# Editing a minibinder against a terminase small subunit

The starting design is a 64-residue, three-helix minibinder that cannot be placed with confidence on its target, the terminase small subunit from unclassified Dolichocephalovirinae. All structures and binding effects described here come from computation, not measurement.

Target sequence, possibly a single domain: MGLTYREFVARICADGEAEVSRAYTDPYKRAGALRGFSEARETVDADDLKGLLASARQDTRDAKRRAQDGGDEERLVALYWFARLRERQLEWVANVVSASRYNQRLPVIVPPTQSAWAKAAEILGKAP

Starting binder: SSAEEAVRSLKKALKKSAKDFDDDDDKKFVRRRLRKMLRYFVDFIISNNDVSDSEIKALIKIIR

Structure prediction before any mutation:
């Protein structure tokens, strides 16, 4: 049985959330990214996610404008990076959701298993 | 095959998304997740046990 929309989004978000601490050392980028995943998890379908992304894009534009108007004051730039990384994660999730629906025959993404990758590595002749 | 076409289409869509990022840390984050999503997708296909060794090689090559 295929995943529901929420289950699919939750899987995408969980994967991204696990990576955030390693990817972003800046606390405002990290917080923004985590906020984006948290908000994506609460959407009810792809159209809801699209609307949220559009709002996040506007929030990013507004934050950039405020930082520029404030002479790139440190706090305003930090708020810009929060908004930017929030928007980027929402965009990533939206793109993955859209791409997965492109292929009607394979709508479900499951976690990799050790045996499947071990089998693939044996076929290619060496571990990656 | 239809499995290979599906994986290529997903790879293309996710790569297009990745090109829009303008931050080096974000590009690395997305690139790392791109491979992981493609690995999940291929792992799902392989776990079905309908796939020959030859097709497994082809799928792995697409996502390298």
């Amino acid at each position: 049985m295929g995943l529901t929309y929420r289950e699919f989004v939750a899987r995408i978000c969980a994967d991204g959330e696990a990576e955030v601490s390693r990817a972003y050392t800046d606390p405002y980028k990290r917080a923004g990214a985590l906020r984006g995943f948290s908000e994506a998890r609460e959407t009810v379908d792809a159209d809801d996610l699209k609307g949220l992304l559009a709002s996040a894009r506007q929030d990013t534009r507004d934050a950039k404008r405020r930082a520029q108007d404030g002479g790139d004051e440190e706090r305003l730039v930090a708020l810009y990076w929060f908004a930017r990384l929030r928007e980027r994660q929402l965009e990533w999730v939206a793109n993955v959701v859209s791409a997965s629906r492109y292929n009607q025959r394979l709508p479900v993404i499951v976690p990799p298993t050790q045996s499947a990758w071990a089998k693939a590595a044996e076929i290619l002749g060496k571990a990656p | 095959s239809s499995a290979e076409e599906a994986v290529r289409s997903l790879k293309k869509a996710l790569k297009k998304s990745a090109k829009d990022f303008d931050d080096d840390d974000d590009k690395k984050f997305v690139r790392r997740r791109l491979r992981k999503m493609l690995r999940y997708f291929v792992d799902f296909i392989i776990s079905n046990n309908d796939v020959s060794d030859s097709e497994i090689k082809a799928l792995i090559k697409i996502i390298r």

Step 1. The edit is Asp25Glu, in the binder's second helix, where the aspartate has no reliable contacts to describe. The predicted affinity far exceeds that of the starting design, and the variant becomes the current lead. The binder now takes a defined position, with Glu25 against target loop residue Tyr24. The extra methylene probably lets the side chain reach this loop.

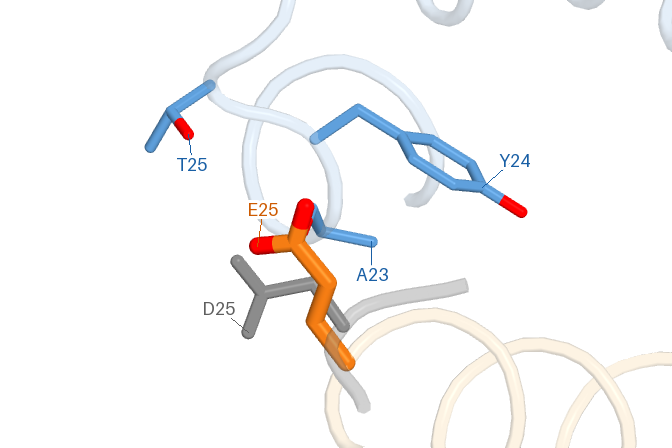
Asp25Glu near target Ala23, Tyr24 and Thr25, with the old binder laid onto the new pose, the old side chain gray, the new one orange and target residues blue. The close-ups each come from a single predicted structure, whose polar contacts are dashed; the discussion ignores those that don't recur across predictions.

Step 2. Arg33Met replaces a second-helix arginine that pairs with target Glu19, leans on Trp92 and hydrogen-bonds to the backbone of Ile12 and Ala14. With this edit, the binder is predicted to bind about as before, so the current lead stays. Met33 lies against target Gly16, Glu19, Phe37 and Trp92, and this packing may simply offset the lost polar bonds.

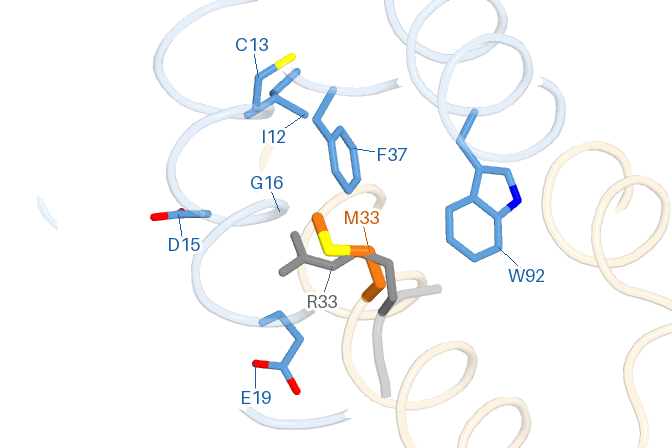
Arg33Met among target Ile12, Gly16, Glu19, Phe37 and Trp92.

Step 3. Glu25Ser changes the binder residue resting on target Tyr24. Checked in silico, it looks like a large downgrade and is dropped. The binder again lacks a reliable placement. Serine, like aspartate, is shorter than glutamate, which suggests that reach matters here.

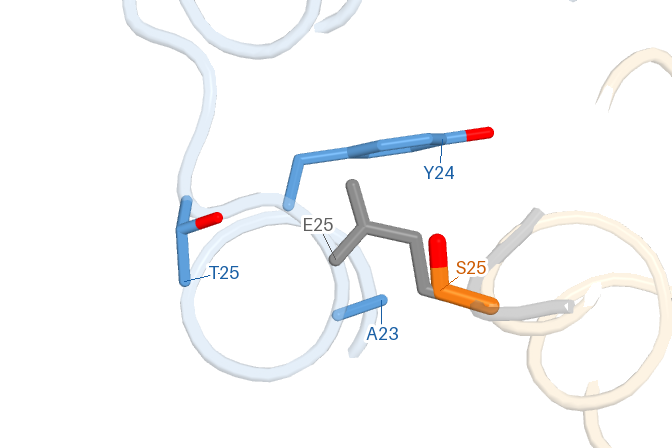
Glu25Ser beside target Ala23, Tyr24 and Thr25.

Step 4. The binder is changed by Met37Gln, at a second-helix methionine touching target Ile12, Trp92 and Val96. What follows for predicted binding is severe impairment, and methionine stays. No dependable arrangement of the complex emerges. A long side chain ending in an amide may be poorly accommodated on this nonpolar patch.

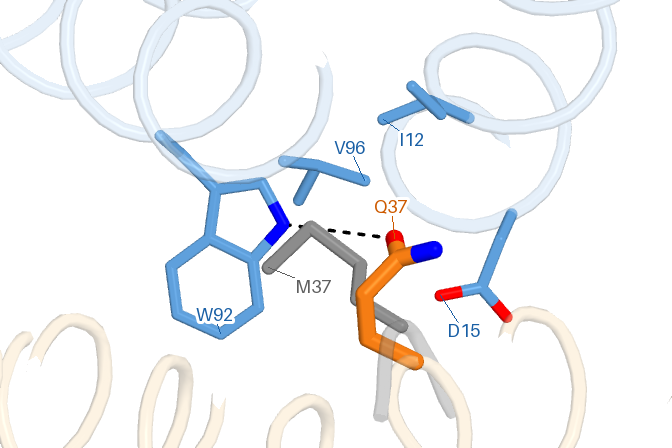
Met37Gln near target Ile12, Asp15, Trp92 and Val96.

Step 5. Phe21Tyr adds a hydroxyl to a binder loop residue nestled among target Trp81, Arg84, Leu85 and Arg88. The edit makes predicted binding much weaker and is discarded. The binder's position becomes uncertain, perhaps because the pocket offers the hydroxyl neither room nor a well-placed partner.

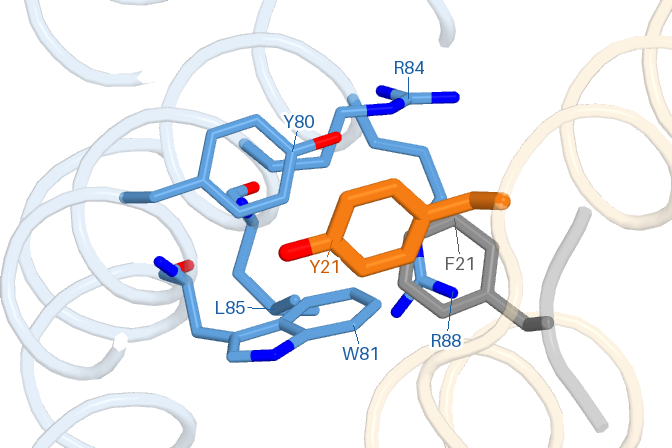
Phe21Tyr near target Trp81, Arg84, Leu85 and Arg88, with the variant laid onto the earlier pose.

Step 6. Arg39Tyr alters a second-helix residue lying against target Trp117. The computed binding outlook is strongly negative, so arginine remains. Tyrosine still touches Trp117, but binder Glu25 loses target Tyr24 and binder Phe29 loses target Phe37. The local contact does not explain the result, though the distant losses suggest a shift in seating.

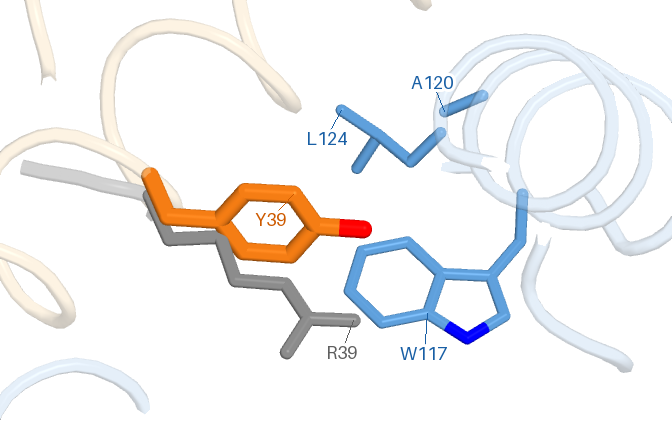
Arg39Tyr near target Trp117, Ala120 and Leu124.

Step 7. Leu14Phe and Ser47Gly come together. First-helix Leu14 meets target Trp92 through packing and a backbone hydrogen bond, while second-helix Ser47 touches target Pro112. The predicted affinity trails that of the current lead, and neither edit is kept. Phe14 spreads across target Trp92, Asn95 and Val96, and Gly47 only grazes Pro112. Either the ring's bulk or glycine's low helix propensity could be responsible.

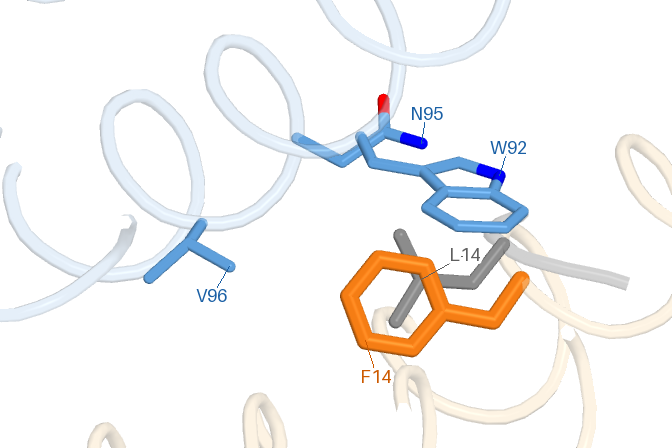
Leu14Phe beside target Trp92, Asn95 and Val96.

Step 8. Met37Thr and Tyr40Asp alter the second helix, where methionine touches target Ile12, Trp92 and Val96 and tyrosine touches target Arg11. With both edits, the binder is predicted to bind more tightly and becomes the current lead. Thr37 packs against and hydrogen-bonds to target Trp92. Asp40 contacts target Arg11 and Ile12, although it approaches the like charge of Asp15. Threonine may place its polar group more suitably than glutamine does, but neither edit can be credited alone.

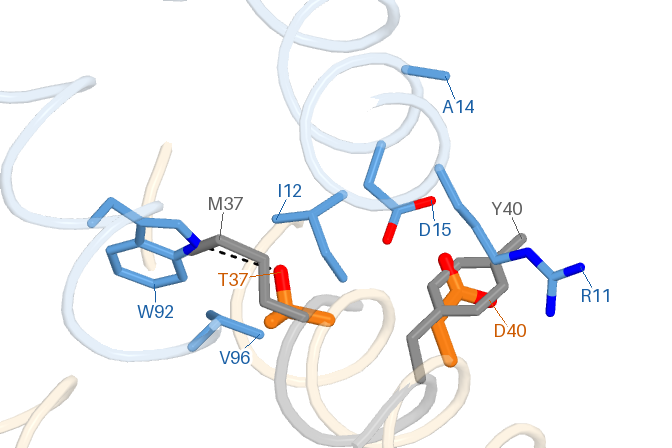
Met37Thr and Tyr40Asp near target Arg11, Ile12, Asp15 and Trp92.

Step 9. Asp43Glu lengthens a second-helix residue that forms a salt bridge with target Arg11 and both touches Ala116 and hydrogen-bonds to its backbone. In silico the edit looks about neutral, and it is not retained. Glu43 keeps the bridge and trades target Ala116 for Trp117, apparently an even exchange.

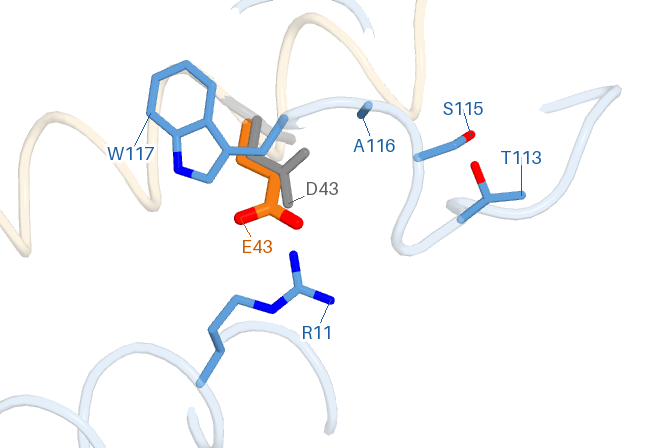
Asp43Glu near target Arg11, Ala116 and Trp117.

Step 10. The first helix is changed by Ala6Arg and Leu14Phe. Alanine rests on target Tyr102, and leucine on target Trp92 and Asn95. Severe impairment of predicted binding follows, and the pair is dropped. Arg6 comes close to target Arg101, while Phe14 again covers target Trp92, Asn95 and Val96. Charge repulsion is a plausible cause, but Leu14Phe, now part of two unfavorable pairs, may contribute.

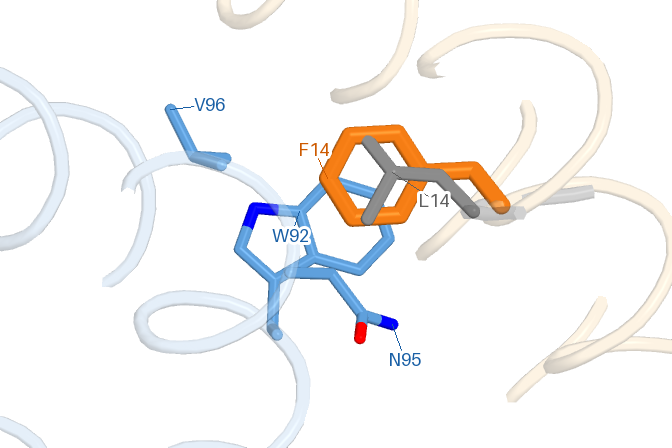
Leu14Phe with target Trp92, Asn95 and Val96.

Step 11. Arg33Phe replaces the binder arginine that now touches target Gly16, Phe37 and Trp92 and hydrogen-bonds to Gln89. The edit makes predicted binding stronger and is carried forward. Phe33 fits against target Asp15, Gly16, Glu19, Phe37 and Trp92. A rigid ring may fill this partly aromatic hollow better than flexible methionine, although methionine was tried in an earlier lead.

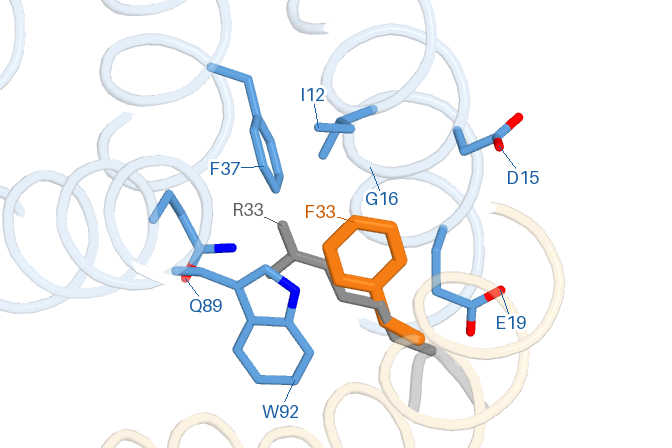
Arg33Phe among target Asp15, Gly16, Glu19, Phe37 and Trp92.

Step 12. Lys12Ser shortens a first-helix residue with no persistent target contact. The computed binding outlook is neutral, and lysine stays. Serine finds no partner either, which probably explains the tolerance, although two third-helix contacts with the target lapse.

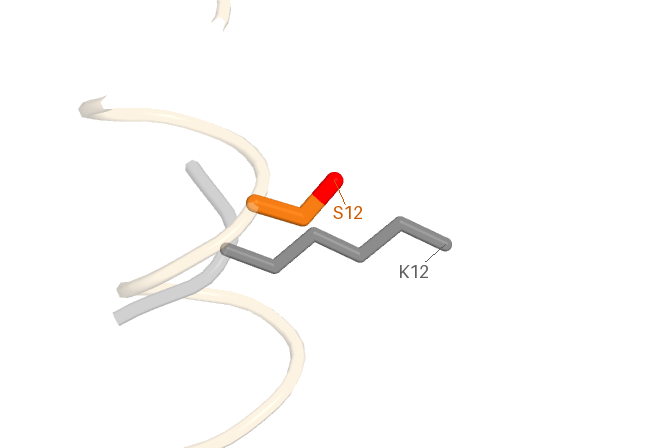
Lys12Ser, with no target residue close enough to draw.

Step 13. Thr37Tyr is paired with Arg64His. The threonine packs against and hydrogen-bonds to target Trp92, while the binder's terminal arginine just brushes target Leu124. The predicted affinity falls far below that of the current lead, and both edits are discarded. The variant has no trustworthy placement. Crowding by tyrosine in the middle of the interface seems likely, but the two effects cannot be separated.

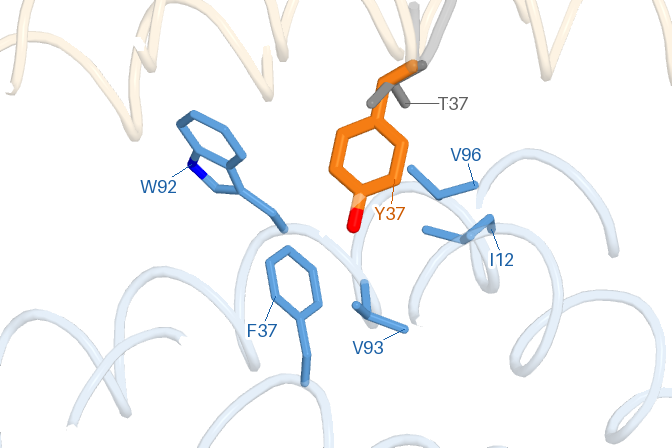
Thr37Tyr near target Ile12, Phe37, Trp92, Val93 and Val96.

Step 14. Leu34Lys changes a second-helix leucine that leans on target Trp92. With lysine in place, the binder is expected to bind more tightly and becomes the current lead. Lys34 keeps the tryptophan contact, as its long hydrocarbon stem allows. Elsewhere, binder Lys36 gains a salt bridge to target Asp15, and binder Phe44 and Asp53 reach target Tyr5 and Lys119, respectively, while some packing by binder Leu14 and Thr37 is lost. The benefit may come from this resettling.

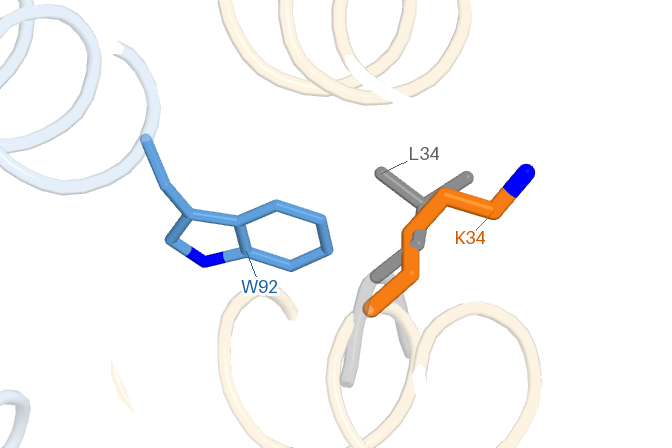
Leu34Lys beside target Trp92.

Step 15. Leu14Pro replaces the first-helix leucine touching target Trp92. Checked computationally, it looks like a major downgrade, so leucine is retained. The binder can no longer be positioned reliably. Proline lacks the amide hydrogen that helical bonding needs and probably distorts this helix.

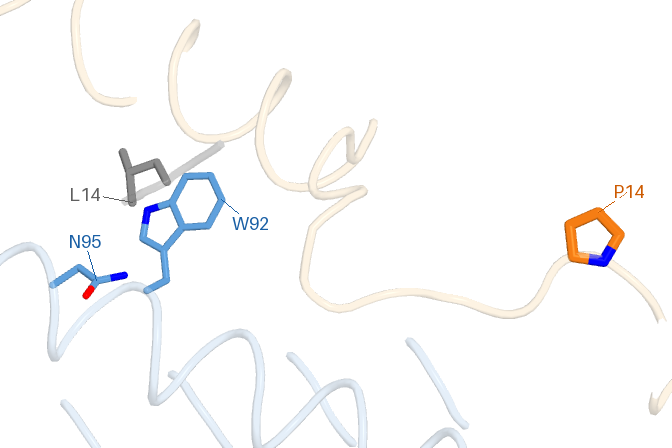
Leu14Pro near target Trp92 and Asn95, with the variant laid onto the earlier pose.

Step 16. The binder is changed by Phe41Trp, where a second-helix ring sits against target Phe8, Ala99 and Ser100. The predicted consequence is a large impairment of binding, and the edit is dropped. Trp41 keeps target Ala99 and Ser100 but loses Phe8, and binder Phe33, Asp43 and Phe44 each lose a contact. The larger indole probably pushes the helix out of position.

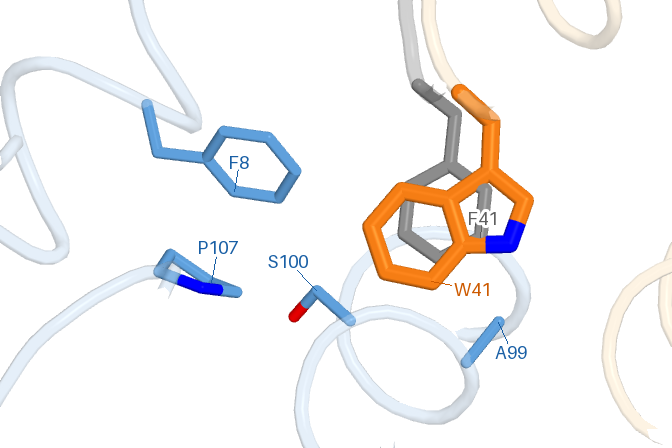
Phe41Trp near target Phe8, Ala99, Ser100 and Pro107.

The best design overall is that of step 14, which carries Asp25Glu, Arg33Phe, Leu34Lys, Met37Thr and Tyr40Asp. It has a confidently modelled interface and is predicted to bind far better than the start.

Final binder: SSAEEAVRSLKKALKKSAKDFDDDEDKKFVRRFKRKTLRDFVDFIISNNDVSDSEIKALIKIIR

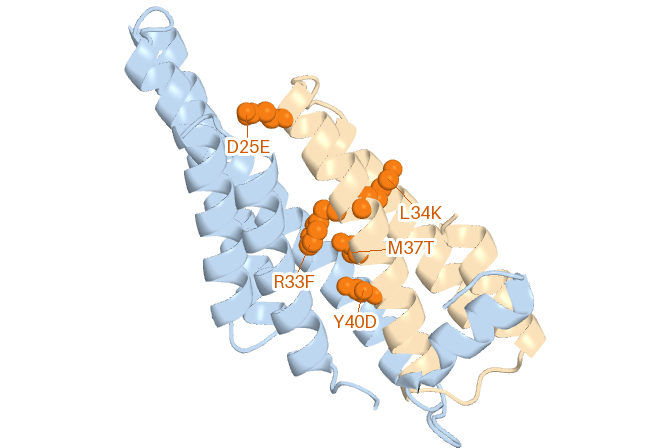
The final complex, with the target pale blue, the binder pale orange and side chains that differ from the start as orange spheres.

Against this target, the predictions favor a closely fitted cluster around target Trp92: leucine at binder position 14, an aromatic ring at 33, lysine over leucine at 34 and a compact hydrogen-bonding threonine at 37, the last supported only together with Asp40. On either side they favor phenylalanine, at binder position 21 by target Trp81 and Leu85, and at 41 by target Phe8. Binder position 25 is best served by glutamate, which reaches target Tyr24 and Thr25. Binder Phe29 packs broadly nearby, and binder Asp26, Arg32 and Lys36 meet opposite charges on the target, though none of these four was varied.

The predictions disfavor shortening binder residue 25, enlarging the rings at 21 and 41, and placing proline at 14, glutamine at 37 or tyrosine at 39. Less certainly, because the edits came in pairs, they also disfavor aromatic bulk at binder positions 14 and 37 and a positive charge beside target Arg101.